# Nanobody edits against a bacterial sensory transduction regulator family protein

The site on this bacterial sensory transduction regulator family protein posed a mixed chemical problem. Built mostly from strands, it presented aromatic and aliphatic side chains alongside acids and histidines. A binder had to cover the nonpolar surface while leaving the polar groups either in water or paired with suitable partners.

Target sequence: MHFEQIRTHLTRAGFHLTVHDENVICIELSLEQGTRHQAIFLSELEDDDGRPFVRVSTAIAPTTGLDARRALAFNWESHVGYLAIGDLDGVPYLQLCENRPAETLDAAELQRLVMEIGGVGDRMERVLSADGDLL

Starting nanobody (VHH) sequence: QVQLVESGGGLVQAGGSLRLSCAASGISVLANAMAWYRQDPGKQRALVARILFGNYTQYDDSVKGRFTISRDNAKNTVHLQMNSLKPEDTAVYYCNAKLYLSTPEYWGQGTQVTVSS

A model of the two together, with the target as the first chain:
């Protein structure tokens, strides 16, 4: 799927998209009957051969107090989603991410990934913000 | 078209309170780092408060404990609750939005806050 087709498919599927640049789409998920919101980012990437990829990601928390060993252990056990550190506006954040080759990604798998990253990400965010324990 | 519209400024006596509001359109306050800056005459704008992804906040040391930044995702609005105001808080206050993972940055037109002795 080309990145422009992704925008069209997500809009047709009823996701709320916000304006971002040509290589980034932001989705706002409404959770718990509208009482919680999660921003999901879809980024267009390329590998070393110019092959297009899509990264689905959401930010969890700033990395202060992060236990990196526990984050790596999570990645080993994870079915969908890996934890990484990425900057948001100069602040290093723990992010939940998943990558797919764009050429083989269909609309059903894309929607499933968005919902899974959003659900797991929201759950992690609640745990970390409520008690301050990372992982 | 992106627009940030500030409101809630005005004249208040020292020790008083004001609540600034920033209504956003064309962007989401959830998907942006949202901030309040102040500008004194002849100076560059200075960060007052910032709200990041997951509602993590940053404050200038001079306003910690007195000012609170928040956002209402349902109304697409950011607020600055300003308590225990001092004459030195007098400035034009600007709403700012910076897109996550992107370059564009947006500013409102500003709202005047004046704190009298």
């Amino acid at each position: 799927m080309h990145f422009e087709q992704i925008r069209t498919h997500l809009t047709r599927a009823g996701f709320h998209l916000t304006v971002h640049d040509e290589n980034v789409i932001c989705i706002e998920l409404s959770l718990e009957q509208g009482t919680r919101h999660q921003a999901i980012f879809l980024s267009e990437l390329e590998d070393d051969d110019g092959r297009p990829f899509v990264r689905v990601s959401t930010a969890i928390a700033p990395t202060t107090g992060l236990d990196a060993r526990r984050a790596l252990a999570f990645n080993w056990e994870s079915h969908v989603g890996y934890l990484a550190i990425g900057d948001l506006d100069g602040v290093p954040y723990l992010q939940l991410c998943e990558n797919r080759p764009a050429e083989t990604l269909d609309a059903a798998e894309l929607q499933r990934l968005v919902m899974e990253i959003g659900g797991v990400g929201d759950r992690m965010e609640r745990v970390l913000s409520a008690d301050g324990d990372l992982l | 078209q992106v627009q940030l519209v500030e409101s809630g400024g005005g004249l208040v006596q020292a020790g008083g309170s004001l609540r600034l509001s920033c209504a956003a359109s064309g962007i989401s306050v959830l998907a942006n780092a949202m901030a309040w800056y102040r500008q004194d005459p002849g100076k560059q704008r200075a960060l007052v408060a910032r709200i990041l992804f997951g509602n993590y906040t940053q404050y200038d040391d001079s306003v910690k404990g007195r000012f609170t930044i928040s956002r209402d995702n349902a109304k697409n609005t950011v607020h600055l609750q300003m308590n225990s105001l001092k004459p030195e808080d007098t400035a034009v206050y600007y709403c700012n939005a910076k897109l996550y993972l992107s370059t564009p940055e947006y500013w409102g037109q500003g709202t005047q806050v004046t704190v009298s002795s």

All structures and binding outcomes here were predicted from modelled interfaces, not measured. Residues are numbered sequentially along each chain, with no antibody numbering scheme.

In the starting model, the binder's CDR1 lay against target C26, E28 and H37 through A39. In CDR2, F53 rested among target A39, F41, A59, L88 and Y93, while Y100 and L101 of CDR3 also covered F41 and L88. Binder R50 and K98 formed salt bridges with target D89.

## 1. S102->L

The edit S102->L in CDR3 was predicted to diminish binding relative to the starting design. The serine had hydrogen-bonded to target D21, which a leucine side chain cannot do. The variant could not be placed reliably on the target, so the lost bond was only a plausible explanation. Serine stayed.

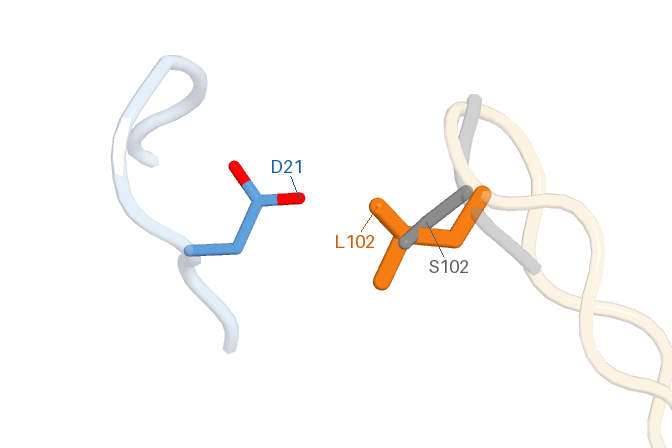
S102->L is shown near target D21, with the old side chain in gray, the new one in orange and the target in blue. In every panel, a dashed line is a polar contact in that particular model; the discussion ignores those that don't recur across predictions.

## 2. G54->H

Predicted affinity was higher with G54->H in CDR2, and this became the best design so far. Glycine had made no consistent contact, whereas histidine hydrogen-bonded to the backbone of target A59 and lay against I60 and E125. Its polar ring probably put unused surface to work. Elsewhere, binder L52 reached target L88 and the backbone of binder Y100 bonded to target H20, although contacts with target A39 were lost.

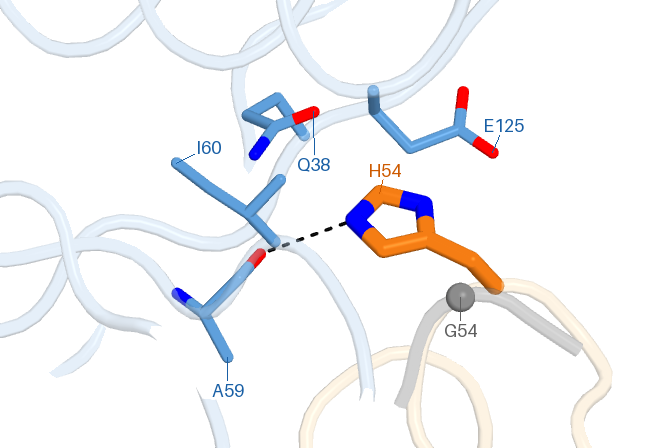
G54->H is shown with target Q38, A59, I60 and E125.

## 3. F53->L

The calculation favored F53->L, which was carried forward with H54. Phenylalanine had touched target F41, A59, L88 and Y93; leucine retained only the L88 contact and the backbone hydrogen bond to Y93. Other contacts rearranged, with binder A31 meeting target C26 and binder Y56 trading target A61 for V91. The smaller residue may have let its neighbors settle better, but its own contacts did not explain the gain.

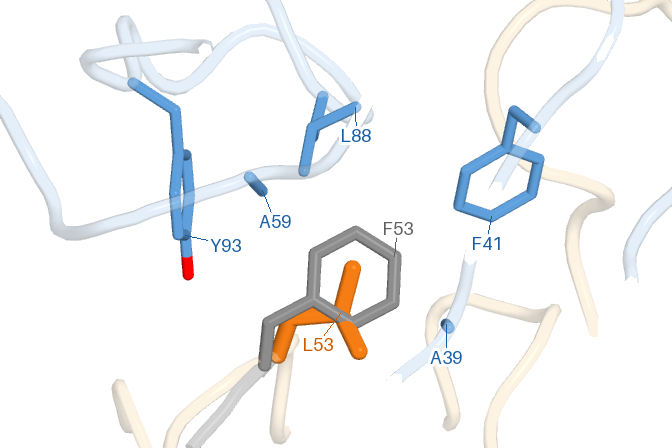
F53->L is shown among target A39, F41, A59, L88 and Y93.

## 4. L53->I + L101->A

Together, L53->I + L101->A were computed to be strongly unfavorable, and neither was kept. Isoleucine exchanged target L88 for F41 and A59 while preserving the backbone bond to Y93. In CDR3, alanine lost the hold that L101 had on target F41 and L88, and the binder shifted. Uncovering that nonpolar patch was a likely cost, though the edits were not tested separately.

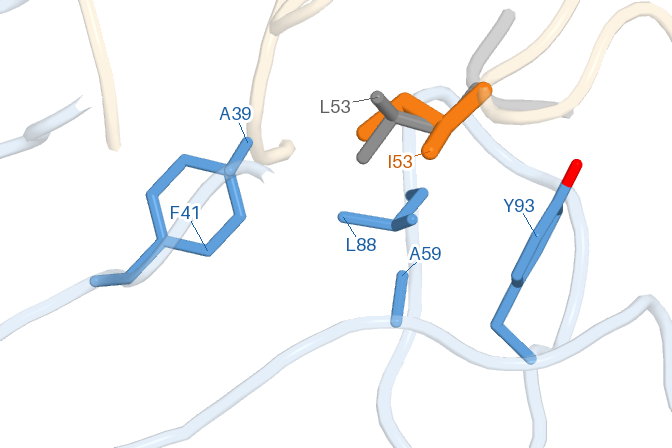
L53->I is shown with target A39, F41, A59, L88 and Y93.

## 5. L30->V + L101->P

With L30->V + L101->P, predicted affinity was far lower than for the best design so far. Valine in CDR1 still touched target E28 but no longer A39. Proline met target D87 in place of F41 and L88, and the binder moved on the site. Lost nonpolar contact and proline's constraint on the backbone could both have contributed.

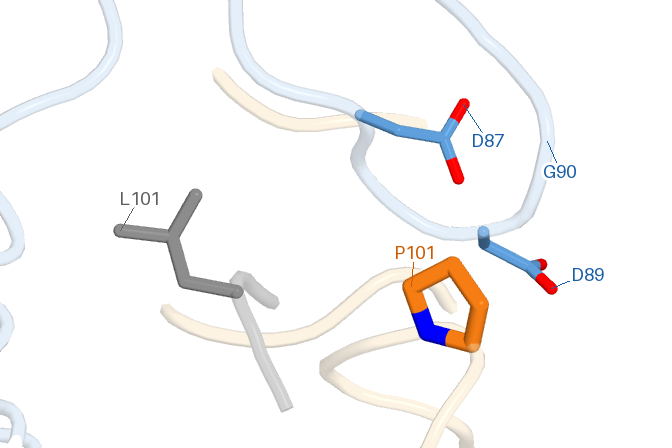
L101->P is shown near target D87, D89 and G90, with the old binder laid onto the new pose.

## 6. Y56->Q

By the model, Y56->Q in CDR2 made the nanobody less likely to bind. Tyrosine had spanned target P62 and V91, while glutamine reached only P62, and binder L52 also parted from target L88. A broad ring seemed to suit these nonpolar residues better than a flexible amide, and tyrosine was retained.

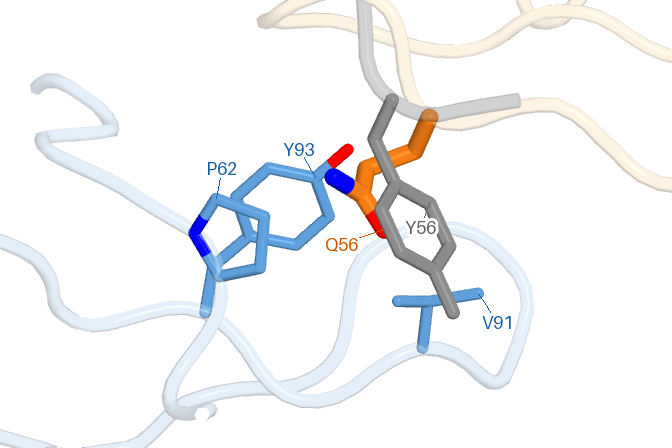
Y56->Q is shown beside target P62, V91 and Y93.

## 7. A31->W + L101->H

The pair A31->W + L101->H was disfavored by the calculation and set aside. Alanine had touched target C26; tryptophan instead lay against E28, H37 and A39, while binder S28 and L30 lost their contacts with E28. The large ring may have displaced its CDR1 neighbors. Histidine kept target F41 and L88 and added V24, but brought polar atoms to a greasy surface. Either edit could have been responsible.

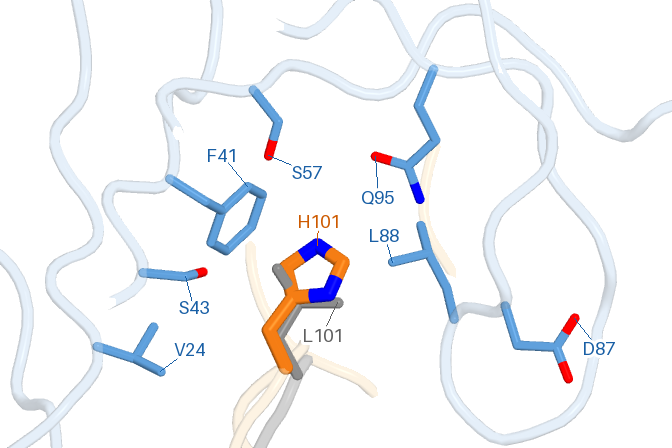
L101->H is shown with target residues including V24, F41, D87 and L88.

## 8. L53->M + S102->H

Combining L53->M + S102->H was predicted to diminish binding greatly, so both were dropped. Methionine extended from target L88 onto F41, A59 and Y93. Histidine only grazed target D21, where serine had made a hydrogen bond and also touched V24. The binder shifted, losing the hydrogen bonds from its S28 to target E28 and from its R50 to the target D89 backbone. These polar losses may have outweighed the added packing.

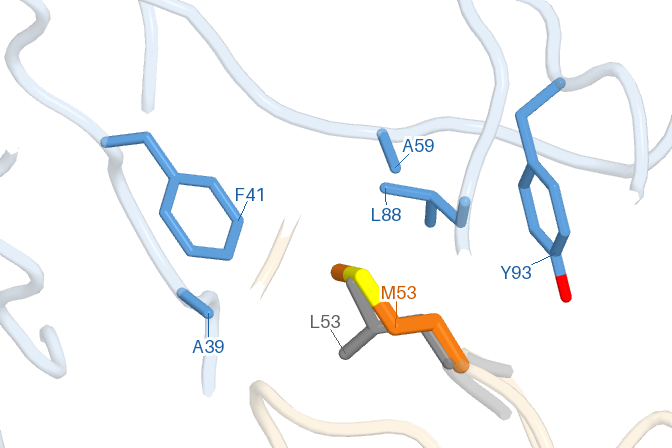
L53->M is shown among target A39, F41, A59, L88 and Y93.

## 9. L52->N

Predicted affinity was lower after L52->N in CDR2, and leucine stayed. It had nestled against target L88, V91 and Y93, whereas asparagine offered only a hydrogen bond to Y93. Binder H54 also bonded to Y93, but binder L53 lost its backbone bond there. The new polar contacts apparently did not repay the loss of that bond and of the nonpolar cover.

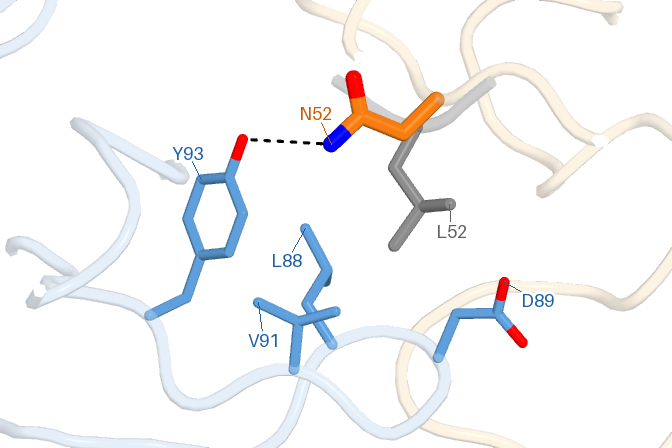
L52->N is shown with target L88, D89, V91 and Y93.

## 10. L30->R + Y56->E

The calculation strongly disfavored L30->R + Y56->E, leaving the best design so far unchanged. Arginine gave up target A39 but formed a salt bridge with E28 and a hydrogen bond with H37. Glutamate kept target P62 and lost V91, as glutamine had in round 6. Placing a charge against nonpolar surface may have been costly, although the arginine's separate effect remained unknown.

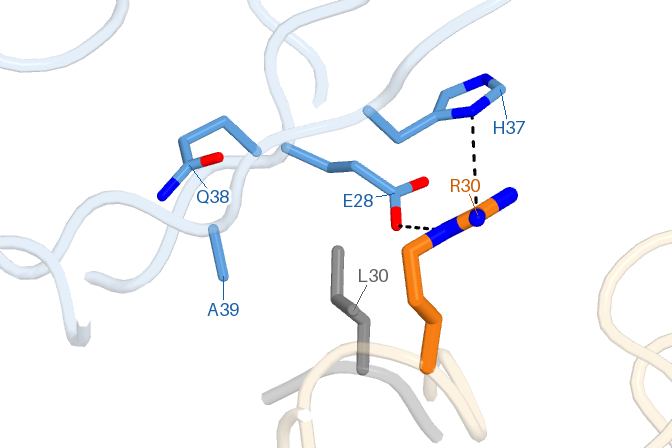
L30->R is shown near target E28, H37, Q38 and A39.

## 11. A33->Y

On its own, A33->Y in CDR1 made binding much less likely, by the model. Alanine had sat against target D89. Tyrosine added L88, V91 and Y93, including a hydrogen bond to the V91 backbone, but binder R50 lost its bond to the D89 backbone and CDR1 lost contacts with target T18 and C26. The ring probably crowded a closely fitted region, and alanine was kept.

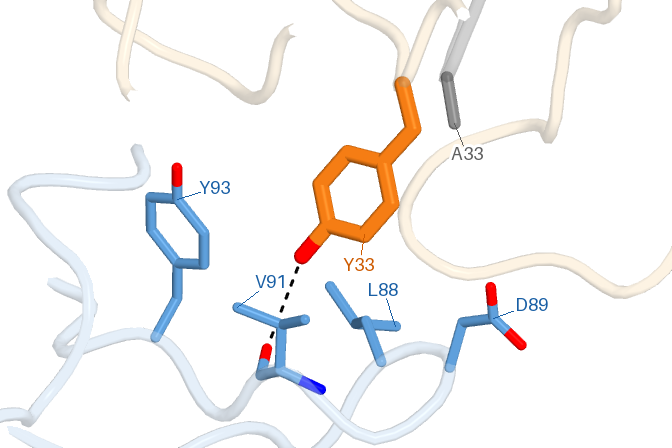
A33->Y is shown beside target L88, D89, V91 and Y93.

## 12. Y100->M + L101->K

The CDR3 edits Y100->M + L101->K were computed to be highly unfavorable and were discarded. Both original residues had covered target F41 and L88. Methionine touched target V24 instead, and lysine found no stable partner. As in rounds 4 and 5, a large predicted loss accompanied the withdrawal of binder position 101 from this patch.

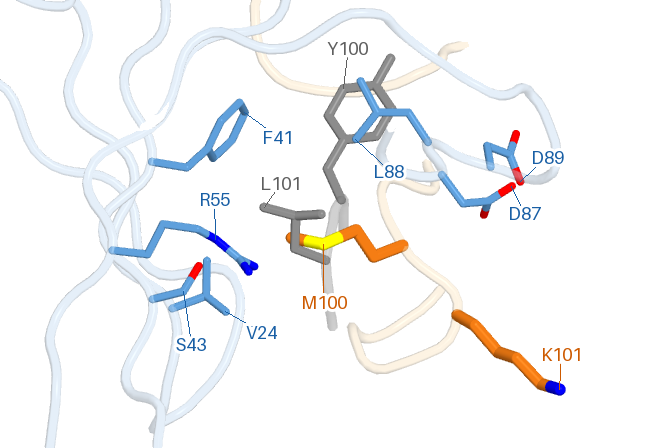
Y100->M + L101->K are shown with target residues including V24, F41, L88 and D89.

## 13. P104->R

Predicted affinity was essentially unchanged by P104->R in CDR3, so proline remained. Arginine preserved the contact with target D21 and added a salt bridge to it, while contacts elsewhere were both gained and lost. The cost of dehydrating and ordering a long charged side chain may have cancelled the attraction.

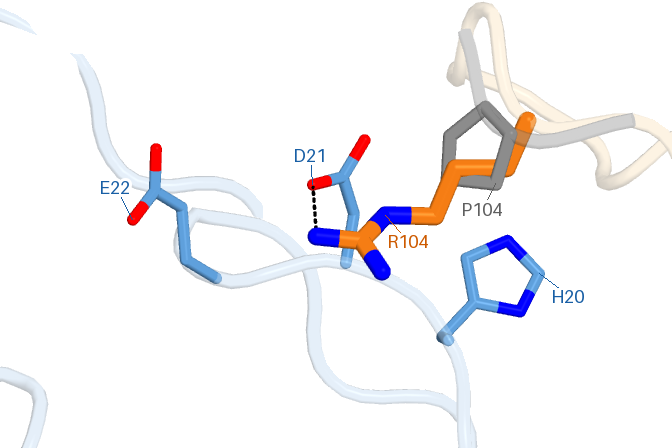
P104->R is shown near target H20, D21 and E22.

## 14. L52->A + L99->R

The edits L52->A + L99->R were predicted to diminish binding and were not carried forward. Alanine merely brushed target Y93, where leucine had covered L88, V91 and Y93. In CDR3, arginine rested against target H20, which L99 had scarcely reached. Lost packing at position 52 would agree with round 9, though an effect of the arginine could not be excluded.

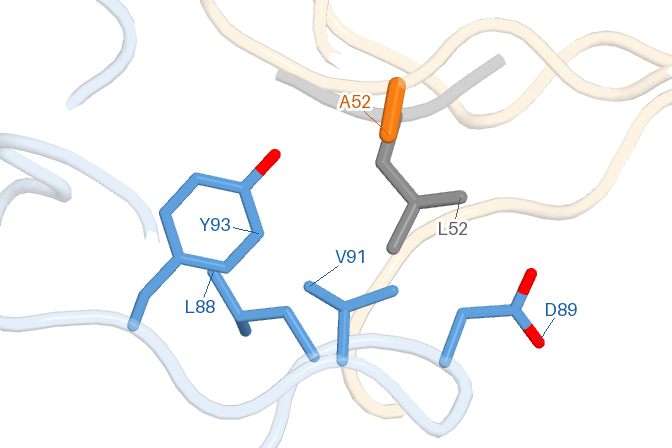
L52->A is shown with target L88, D89, V91 and Y93.

## 15. A33->Y + L99->T

For A33->Y + L99->T, predicted affinity was much lower than for the best design so far. Binder A33 had touched target D89, and binder L99 had skimmed target H20 and D21. The variant gave no dependable bound arrangement from which to read new contacts. The result echoed that of A33->Y alone and revealed little about threonine.

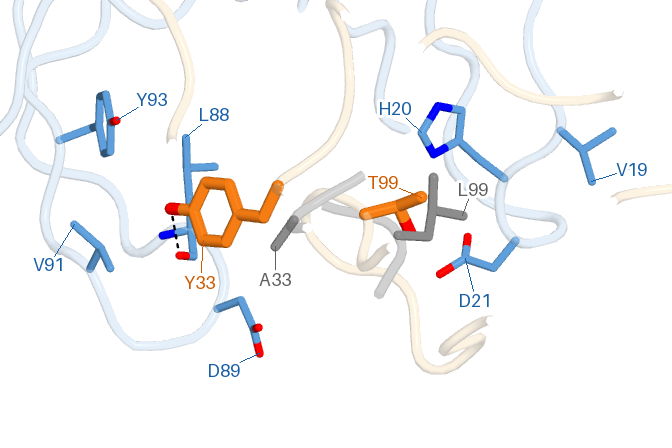
A33->Y + L99->T are shown with target residues including H20, D21, D89 and V91.

## 16. L99->S + T103->G

The combination L99->S + T103->G was predicted to boost binding and became the best design so far. Serine hydrogen-bonded to target H20, replacing leucine's glancing contact. Threonine had lacked a consistent partner, but the glycine backbone bonded to target D21. The backbone of binder A31 also bonded to H20, while some packing was lost, including that of binder P104 against D21. Smaller residues probably let CDR3 fit this polar edge more closely, though neither edit could be credited alone.

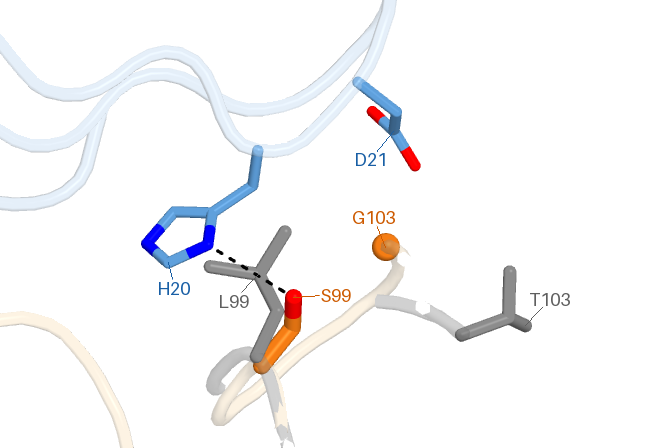
L99->S + T103->G are shown beside target H20 and D21.

## 17. L53->M

Made alone in the updated design, L53->M was computed to be unfavorable, and leucine was retained. By then, L53 touched target A39, F41 and Y93 and held the backbone bond to Y93. Methionine preserved all of these and added A59 and L88. However, binder H54 lost its packing against target A59 and its bond to the I60 backbone, and binder A31 left target C26. The longer side chain may have competed with H54 for room.

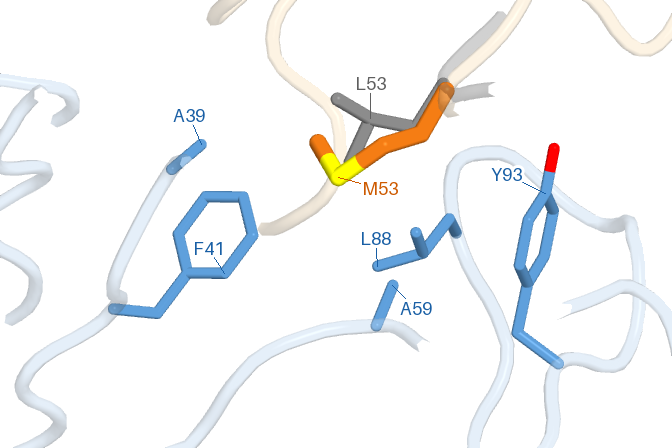
L53->M is shown with target A39, F41, A59, L88 and Y93.

## The final design and what the target wants

The best design overall came from round 16 and carried F53->L + G54->H + L99->S + T103->G. Its predicted affinity was far higher than that of the starting nanobody, and its interface was modelled with confidence.

Final sequence: QVQLVESGGGLVQAGGSLRLSCAASGISVLANAMAWYRQDPGKQRALVARILLHNYTQYDDSVKGRFTISRDNAKNTVHLQMNSLKPEDTAVYYCNAKSYLSGPEYWGQGTQVTVSS

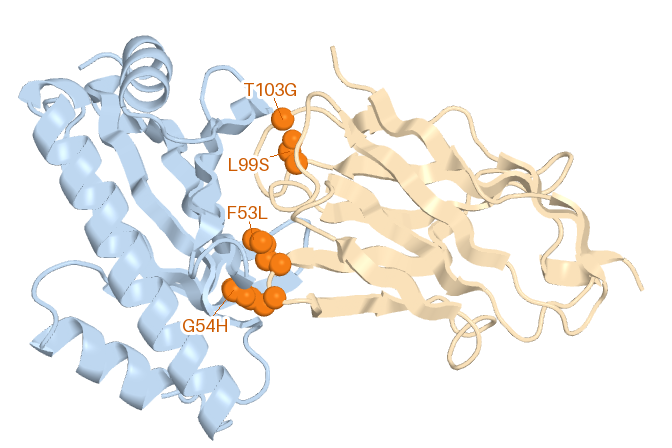
The whole final complex is shown with the target in pale blue, the binder in pale orange and the side chains that differ from the start as orange spheres.

The predictions favored nonpolar cover for target F41, L88, V91, Y93 and P62, supplied by binder L52, L53, Y56, Y100 and L101. Leucine was preferred to phenylalanine or methionine at position 53, and amides were disfavored at 52 and 56. Every replacement of Y100 or L101 fared worse, although always alongside another edit.

Around this core, the favored design placed polar groups precisely. Binder H54 bonded to the backbone of target A59 and I60, and the small binder residues S99, S102 and G103 bonded to target H20 and D21. Binder S28 paired with target E28, and binder R50 and K98 with target D89, though these positions were never varied.

The calculations argued against tyrosine's bulk at binder position 33, possibly against bulk at 31, and against giving up the hydrogen bond at 102 or the CDR3 cover of target F41 and L88. Extra contacts or a new salt bridge did not guarantee higher predicted affinity, particularly when neighboring residues lost their own partners.